Engineer: The target is an EfeO-type cupredoxin-like domain-containing protein from Candidatus Paracaedibacteraceae, possibly a single domain of it: MMKLKLHYLILGILISTNSVLASTIHVTNHNKKPINIKIVAKEDKNAVTKMEIPAQQESTFTVDSEHLNGKSIYSIKGDTNPFTMGGKCEDLNVEKNYNVTFKNDKVGTSCVAELIK

The starting minibinder is: EDVEIKQDDDRNTVTVDGDIEIAVVGKDGPAWNAEDEDEDYKIKEVPYGDNVPQVRVPKDSKVDVEIDDNKIKVKVDDKTVELDGDDGTVKVTQ

A model of the two together, with the target as the first chain:
Amino acid sequence: MMKLKLHYLILGILISTNSVLASTIHVTNHNKKPINIKIVAKEDKNAVTKMEIPAQQESTFTVDSEHLNGKSIYSIKGDTNPFTMGGKCEDLNVEKNYNVTFKNDKVGTSCVAELIK
Amino acid sequence: EDVEIKQDDDRNTVTVDGDIEIAVVGKDGPAWNAEDEDEDYKIKEVPYGDNVPQVRVPKDSKVDVEIDDNKIKVKVDDKTVELDGDDGTVKVTQ
Repeated sequence: MMKLKLHYLILGILISTNSVLASTIHVTNHNKKPINIKIVAKEDKNAVTKMEIPAQQESTFTVDSEHLNGKSIYSIKGDTNPFTMGGKCEDLNVEKNYNVTFKNDKVGTSCVAELIK
Repeated sequence: EDVEIKQDDDRNTVTVDGDIEIAVVGKDGPAWNAEDEDEDYKIKEVPYGDNVPQVRVPKDSKVDVEIDDNKIKVKVDDKTVELDGDDGTVKVTQ
């Protein structure tokens, strides 16, 4: 009887793993240079995901709550010029999907995010 | 000529000869304002897009700022400072 109860407890623990909210972002780099991207949780600056998109290319990413240390709000920042602060889109939600575009600017780049309905 | 580059989370600054400061902040970053001017310096701002170049130069200097082709070019009297965003260089000519 004791072994059977312990067996059910172990099985219950194994079943109750990971529940993840995730957003899909389609990121387009319209700059002539590769763009270095950071995705940062609003409430936990140590929750950082980094990636690179080649010049004039696009990629699709999944941003989930595990990347954000359980938070739901994040920003995406991209840099192409070492003297500028880059382009930044803020207040993105892990429960929503976005088209994110980094566009060439007079100096550096700028970020535009559009909700995918 | 002395060039100092300082990169922070909210501002990048290039200082030339201790007298010419070129800062770039984000659109929501801590921009220089009238309180950063004093009897010896003036500020010129060129806000555009997500990045805001600002220059802080001697008050009695002639200043011209040109921003194009991923370059910030600042002329202060006979001295020209160029920040080239494509190769990450600072060029000073006089």

Analyst: All structures and binding effects here are computed, not measured.

Engineer: Does D2N+N70D reduce the binder's affinity for the target?

Analyst: No, predicted affinity rises, and this mutant becomes the working design. Binder loop residue 70 keeps its hydrogen bonds to target Asn81, Lys106 and Gly108, and as aspartate adds a salt bridge with target Lys33. Binder Asp86 also bridges to that lysine now. Position 2 has no steady contact, so charge pairing is the likelier cause, though neither replacement is isolated.

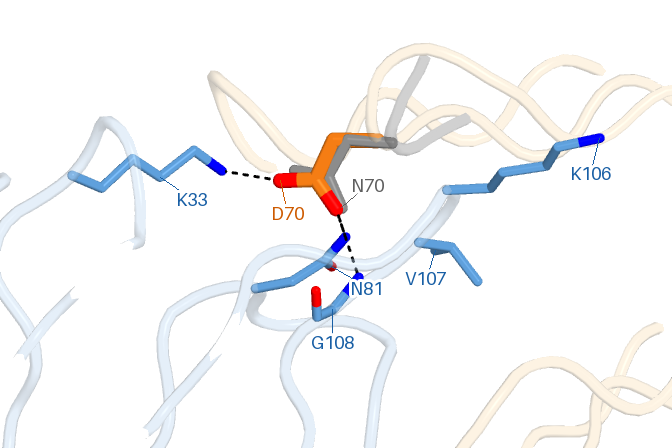
N70D beside target Lys33, Asn81 and Lys106, with the old side chain gray, the new one orange and target residues blue. Here and below, any dashes link polar atoms that lie close in one sampled model; the discussion ignores those that don't recur across predictions.

Engineer: After N12D+L83I, does the binder attach better?

Analyst: No, it is predicted to attach far less well, with no reliable placement. Binder Asn12 normally hydrogen-bonds to the target backbone from Pro82 to Thr84, while binder Leu83 rests against target Phe83. Aspartate lacks the amide's hydrogen donor and isoleucine branches differently, so either could be responsible.

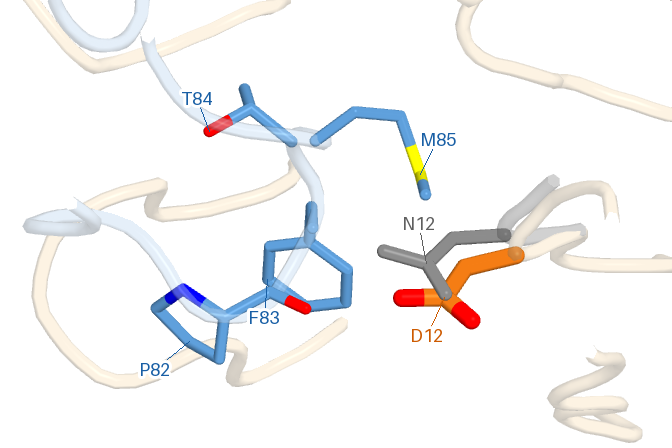
N12D overlaid on the earlier pose, near target Pro82 to Met85.

Engineer: Does Y48E+L83V help or hurt?

Analyst: It hurts badly in the prediction, leaving the pose uncertain. In the working design, binder Tyr48 lies against target Lys106. Glutamate could pair with a lysine but gives up the ring's broad surface, and valine may fall short of target Phe83.

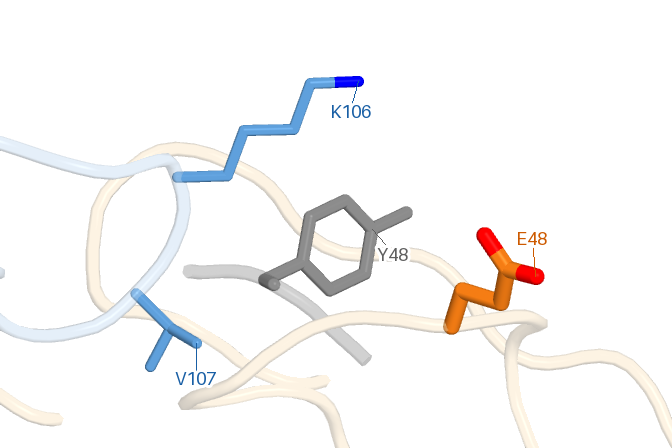
Y48E overlaid on the earlier pose, near target Lys106 and Val107.

Engineer: Does N12K+N51M reduce affinity?

Analyst: Yes, predicted affinity drops sharply, and no dependable pose emerges. Both binder asparagines sit in strands and bond to the target backbone, Asn51 at Met85, Gly86 and Thr109. Methionine cannot stand in for an amide, and lysine is probably too long.

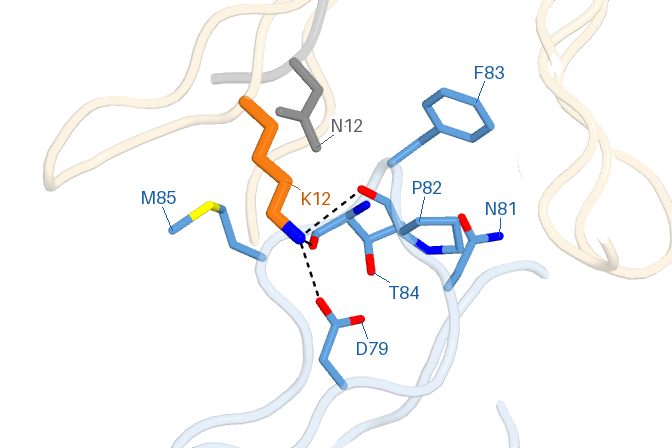
N12K with target Asn81 to Met85.

Engineer: Is attachment better with L83F+G88D?

Analyst: No, it is modelled as far weaker. The binder's new phenylalanine still meets target Phe83, and its Asp88 gains a salt bridge with target Lys33. But binder Asn12 and Val24 each lose a contact with target Phe83, and binder Asp50 loses its bond to target Lys88. The added bulk may displace the surrounding interface.

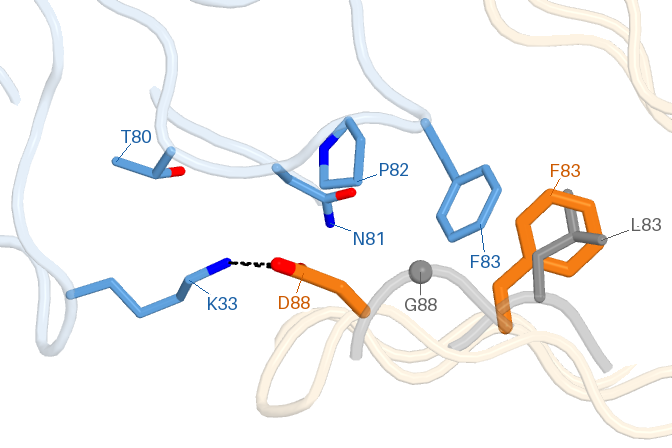
G88D and L83F with target Lys33, Pro82 and Phe83.

Engineer: Does V24L+D84H help or hurt?

Analyst: It is predicted to hurt. Binder residue 24 still contacts target Phe83 and Thr84, and binder residue 84 stays peripheral. Binder Asp50 gains a bond to target Asp105 but loses contacts with target Gly87, Lys88 and Ser110, which suggests a shift in seating.

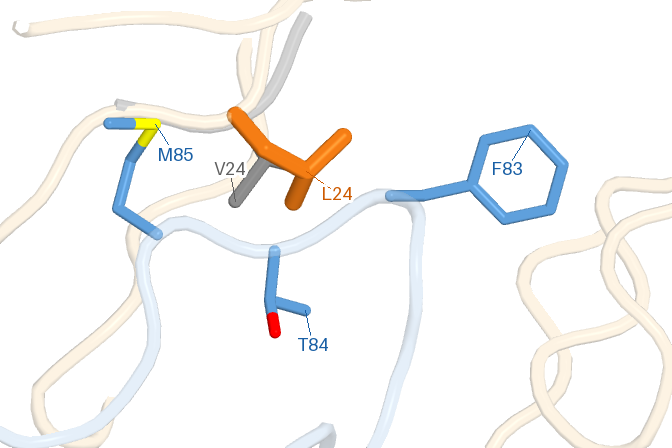
V24L with target Phe83, Thr84 and Met85.

Engineer: Does V25Y+L83Y lower affinity?

Analyst: Yes, steeply, according to the prediction, and the binder has no convincing position. Its Val25 only grazes target Met85, but its Leu83 lies against target Phe83, where tyrosine's larger ring and polar hydroxyl may fit poorly.

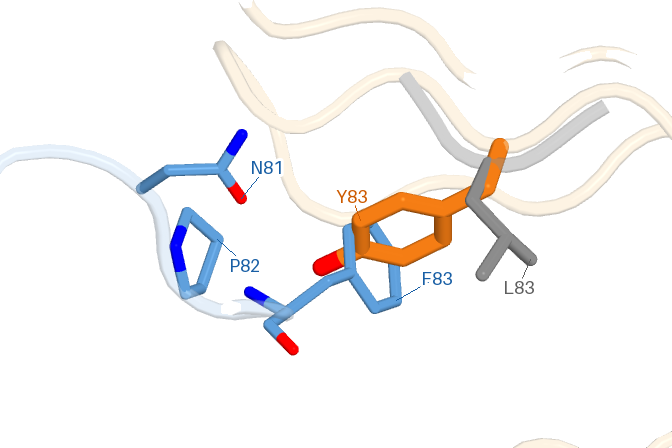
L83Y overlaid on the earlier pose, near target Asn81, Pro82 and Phe83.

Engineer: Does N51W+I67Y make it attach better?

Analyst: No, predicted attachment is much poorer, without a trustworthy pose. Tryptophan cannot reproduce the backbone bonding of binder Asn51. Tyrosine may also crowd the spot where binder Ile67 meets target Lys106 and Val107.

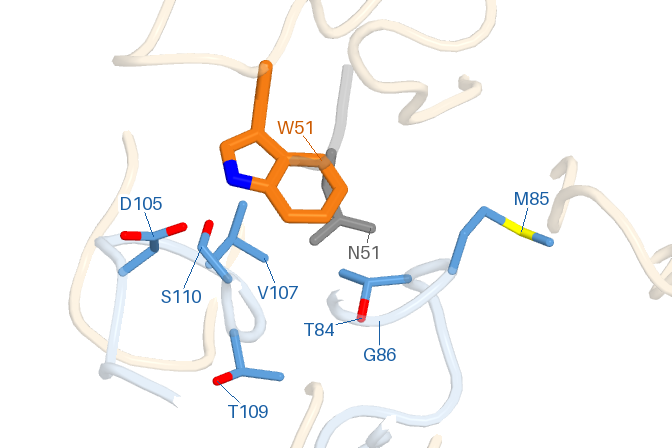
N51W overlaid on the earlier pose, near target Met85, Gly86 and Thr109.

Engineer: Does D10N+V24S help or hurt?

Analyst: It hurts greatly in the model, and placement becomes unreliable. Binder Asp10 only brushes target Met85, whereas binder Val24 presses on target Phe83 and Thr84. I suspect the small, polar serine, which removes nonpolar surface there.

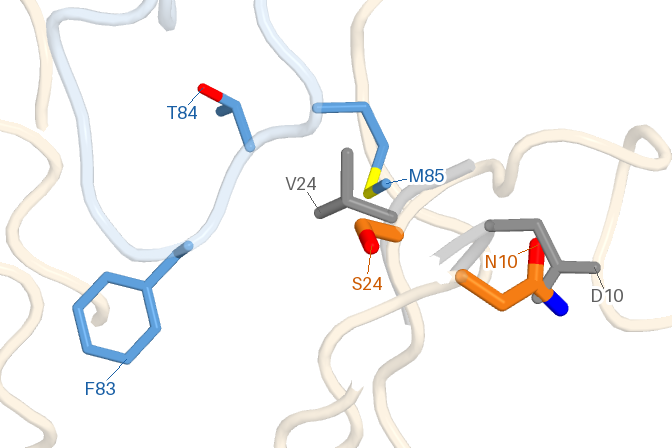
V24S and D10N overlaid on the earlier pose, near target Phe83, Thr84 and Met85.

Engineer: Does D68S+D70N reduce affinity?

Analyst: Yes, computed affinity falls. Binder residue 68 hardly reaches target Lys106 either way. Restoring binder Asn70 keeps that position's hydrogen bonds, but both salt bridges to target Lys33 disappear. This supports a preference for aspartate at 70, although the replacement again has a partner.

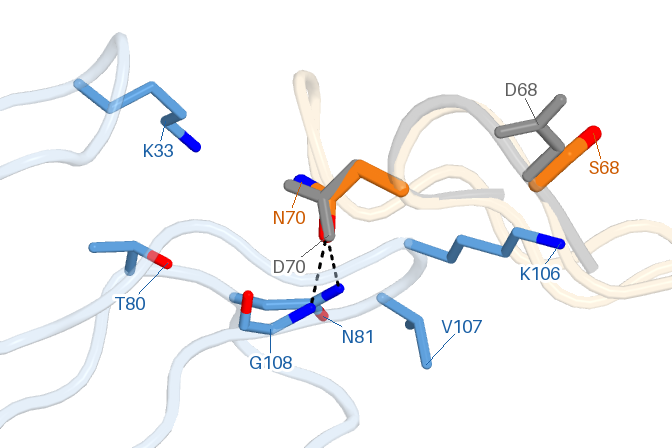
D70N and D68S with target Lys33, Asn81 and Lys106.

Engineer: After Q7R+P47K, does it attach better?

Analyst: Yes, it is predicted to attach better, and both replacements join the working design. Arginine in the binder's first strand keeps glutamine's hydrogen bond to the target Pro82 backbone. Binder residue 47 has no steady contact before or after, though neighbouring Tyr48 now also touches target Val107. These contacts explain the gain only partly.

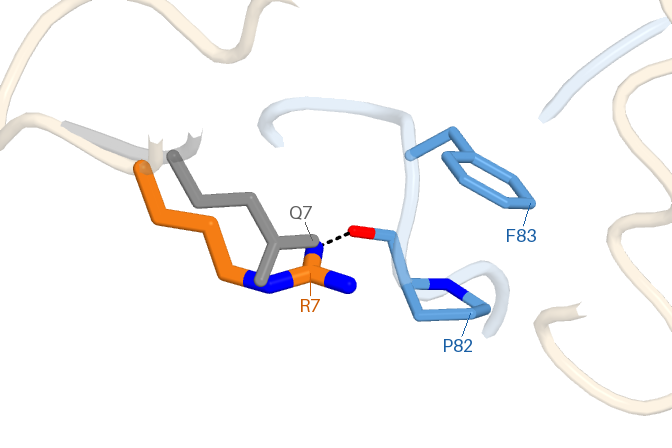
Q7R with target Pro82 and Phe83.

Engineer: Does R7F+D10E help or hurt?

Analyst: It is expected to hurt severely, and the pose cannot be trusted. Phenylalanine has no side-chain donor to replace binder Arg7's bond to target Pro82. That seems likelier to matter than lengthening binder Asp10, at the fringe near target Met85.

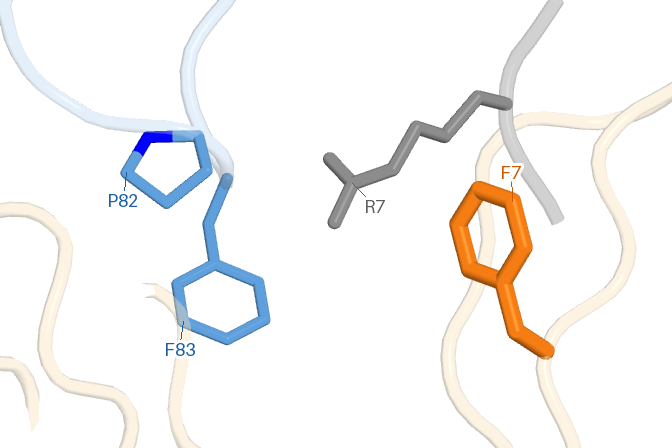
R7F overlaid on the earlier pose, near target Pro82 and Phe83.

Engineer: Does R7N+D9H cost affinity?

Analyst: Yes, predicted affinity declines. Binder Asn7 loses the bond to target Pro82, probably because it is shorter than glutamine or arginine. Binder residue 9 loses its faint touch on target Met85, and contacts with target Lys88, Lys106 and Val107 vanish elsewhere.

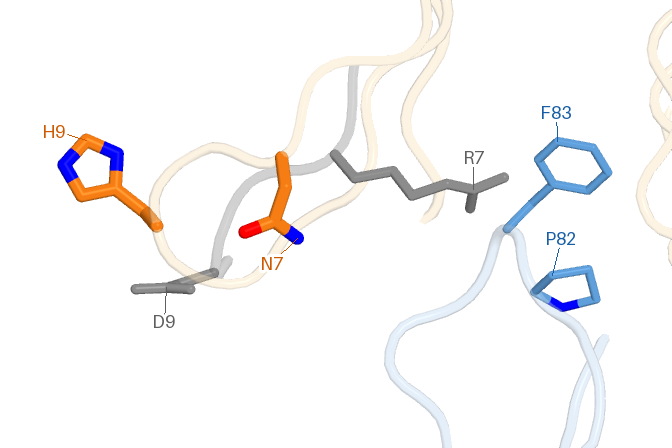
R7N and D9H with target Pro82 and Phe83.

Engineer: Is attachment better with V24I+G85P?

Analyst: No, the prediction is far worse. Binder Ile24 keeps valine's contacts, but proline loses the backbone bond from binder Gly85 to target Lys33. Binder Asp50 also loses contacts with target Gly87, Lys88 and Ser110. Proline may distort the loop, but the same losses accompanied Leu24, so enlarging position 24 is also suspect.

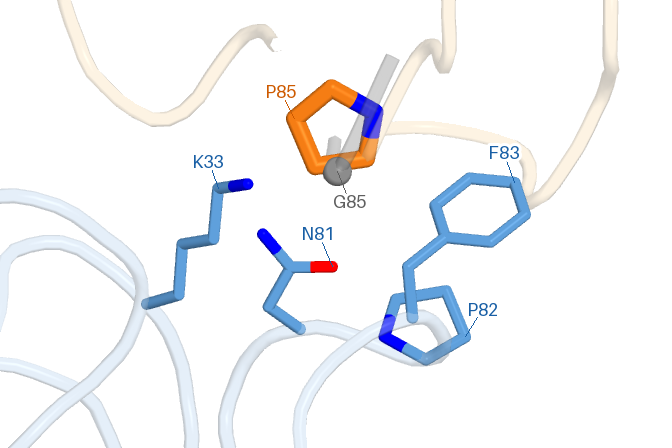
G85P with target Lys33, Asn81, Pro82 and Phe83.

Engineer: Does V25S+I72T help or hurt?

Analyst: It hurts heavily in the prediction, with no credible placement. Binder Ile72 normally leans on target Val107, and the smaller, polar threonine probably weakens that hydrophobic contact. Binder residue 25 is marginal to the interface, though serine could destabilize its strand.

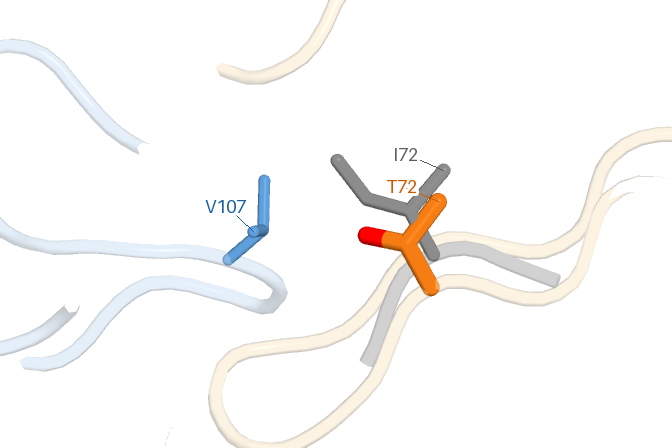
I72T overlaid on the earlier pose, near target Val107.

Engineer: Does V25T+P30E reduce affinity?

Analyst: No, predicted affinity increases, and both are carried forward. Binder Thr25 retains valine's branched shape and only skims target Met85, while position 30 still has no steady contact. Elsewhere, binder Asp28 gains a salt bridge with target Lys88, and binder Asn12 a bond to target Pro82, as packing on target Val107 and Thr84 lessens. The benefit appears indirect and cannot be assigned to either replacement.

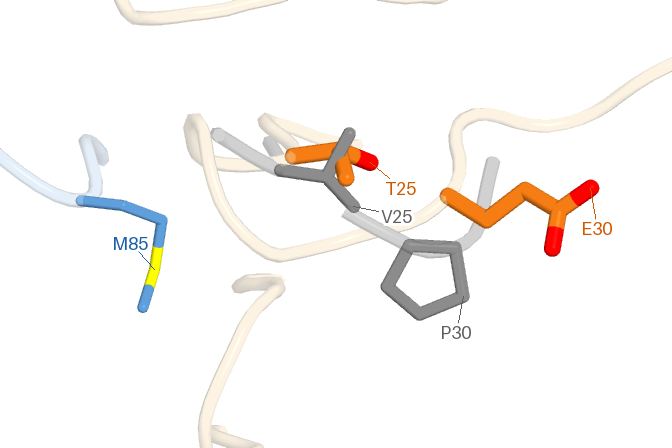
V25T and P30E with target Met85.

Engineer: Does it attach better after R11V+L83W?

Analyst: No, it is predicted to attach far worse, with its position unresolved. Binder Arg11 scarcely meets target Met85, while tryptophan may overfill the space binder Leu83 occupies beside target Phe83. Smaller, equal-sized and larger substitutes for that leucine all fare badly, though always alongside another replacement.

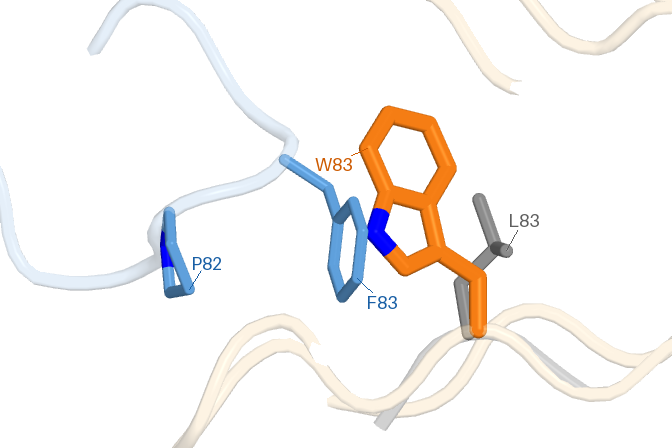
L83W overlaid on the earlier pose, near target Pro82 and Phe83.

Engineer: Which design comes out best?

Analyst: The one carrying D2N+Q7R+V25T+P30E+P47K+N70D, predicted to bind far better than the start, with a confidently modelled interface: ENVEIKRDDDRNTVTVDGDIEIAVTGKDGEAWNAEDEDEDYKIKEVKYGDNVPQVRVPKDSKVDVEIDDDKIKVKVDDKTVELDGDDGTVKVTQ

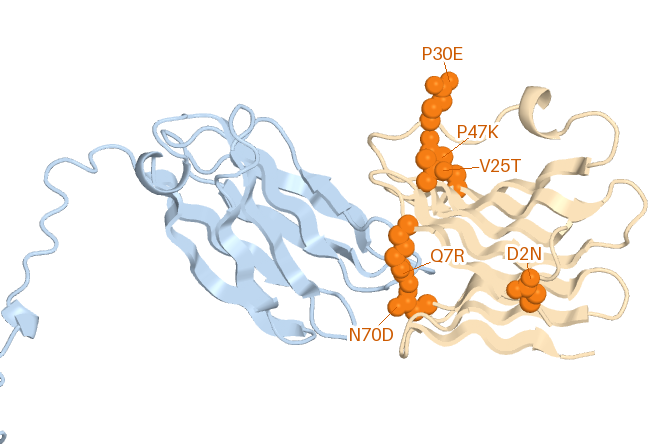
The final complex, with the target pale blue, the binder pale orange and side chains that differ from the start as orange spheres.

Engineer: What does this target want from a binder?

Analyst: The predictions favor closely fitted nonpolar side chains around target Phe83, supplied by binder Val14, Val24, Leu83 and Val90. Target Lys106 and Val107 are covered by binder Tyr48, Ile67 and Ile72.

For the target's exposed backbone, they favor asparagines at binder positions 12 and 51, aspartate at 50, and a long hydrogen donor such as arginine at 7. Acidic residues suit the target's lysines: binder Asp70 and Asp86 for Lys33, and binder Asp28 for Lys88.

With every mutant changing two positions, the individual preferences remain inferences. They argue against reshaping binder Val24 or Leu83, replacing those asparagines, removing nonpolar surface near target Val107, or putting proline at binder position 85. An extra salt bridge is not expected to make up for a disturbed fit around target Phe83.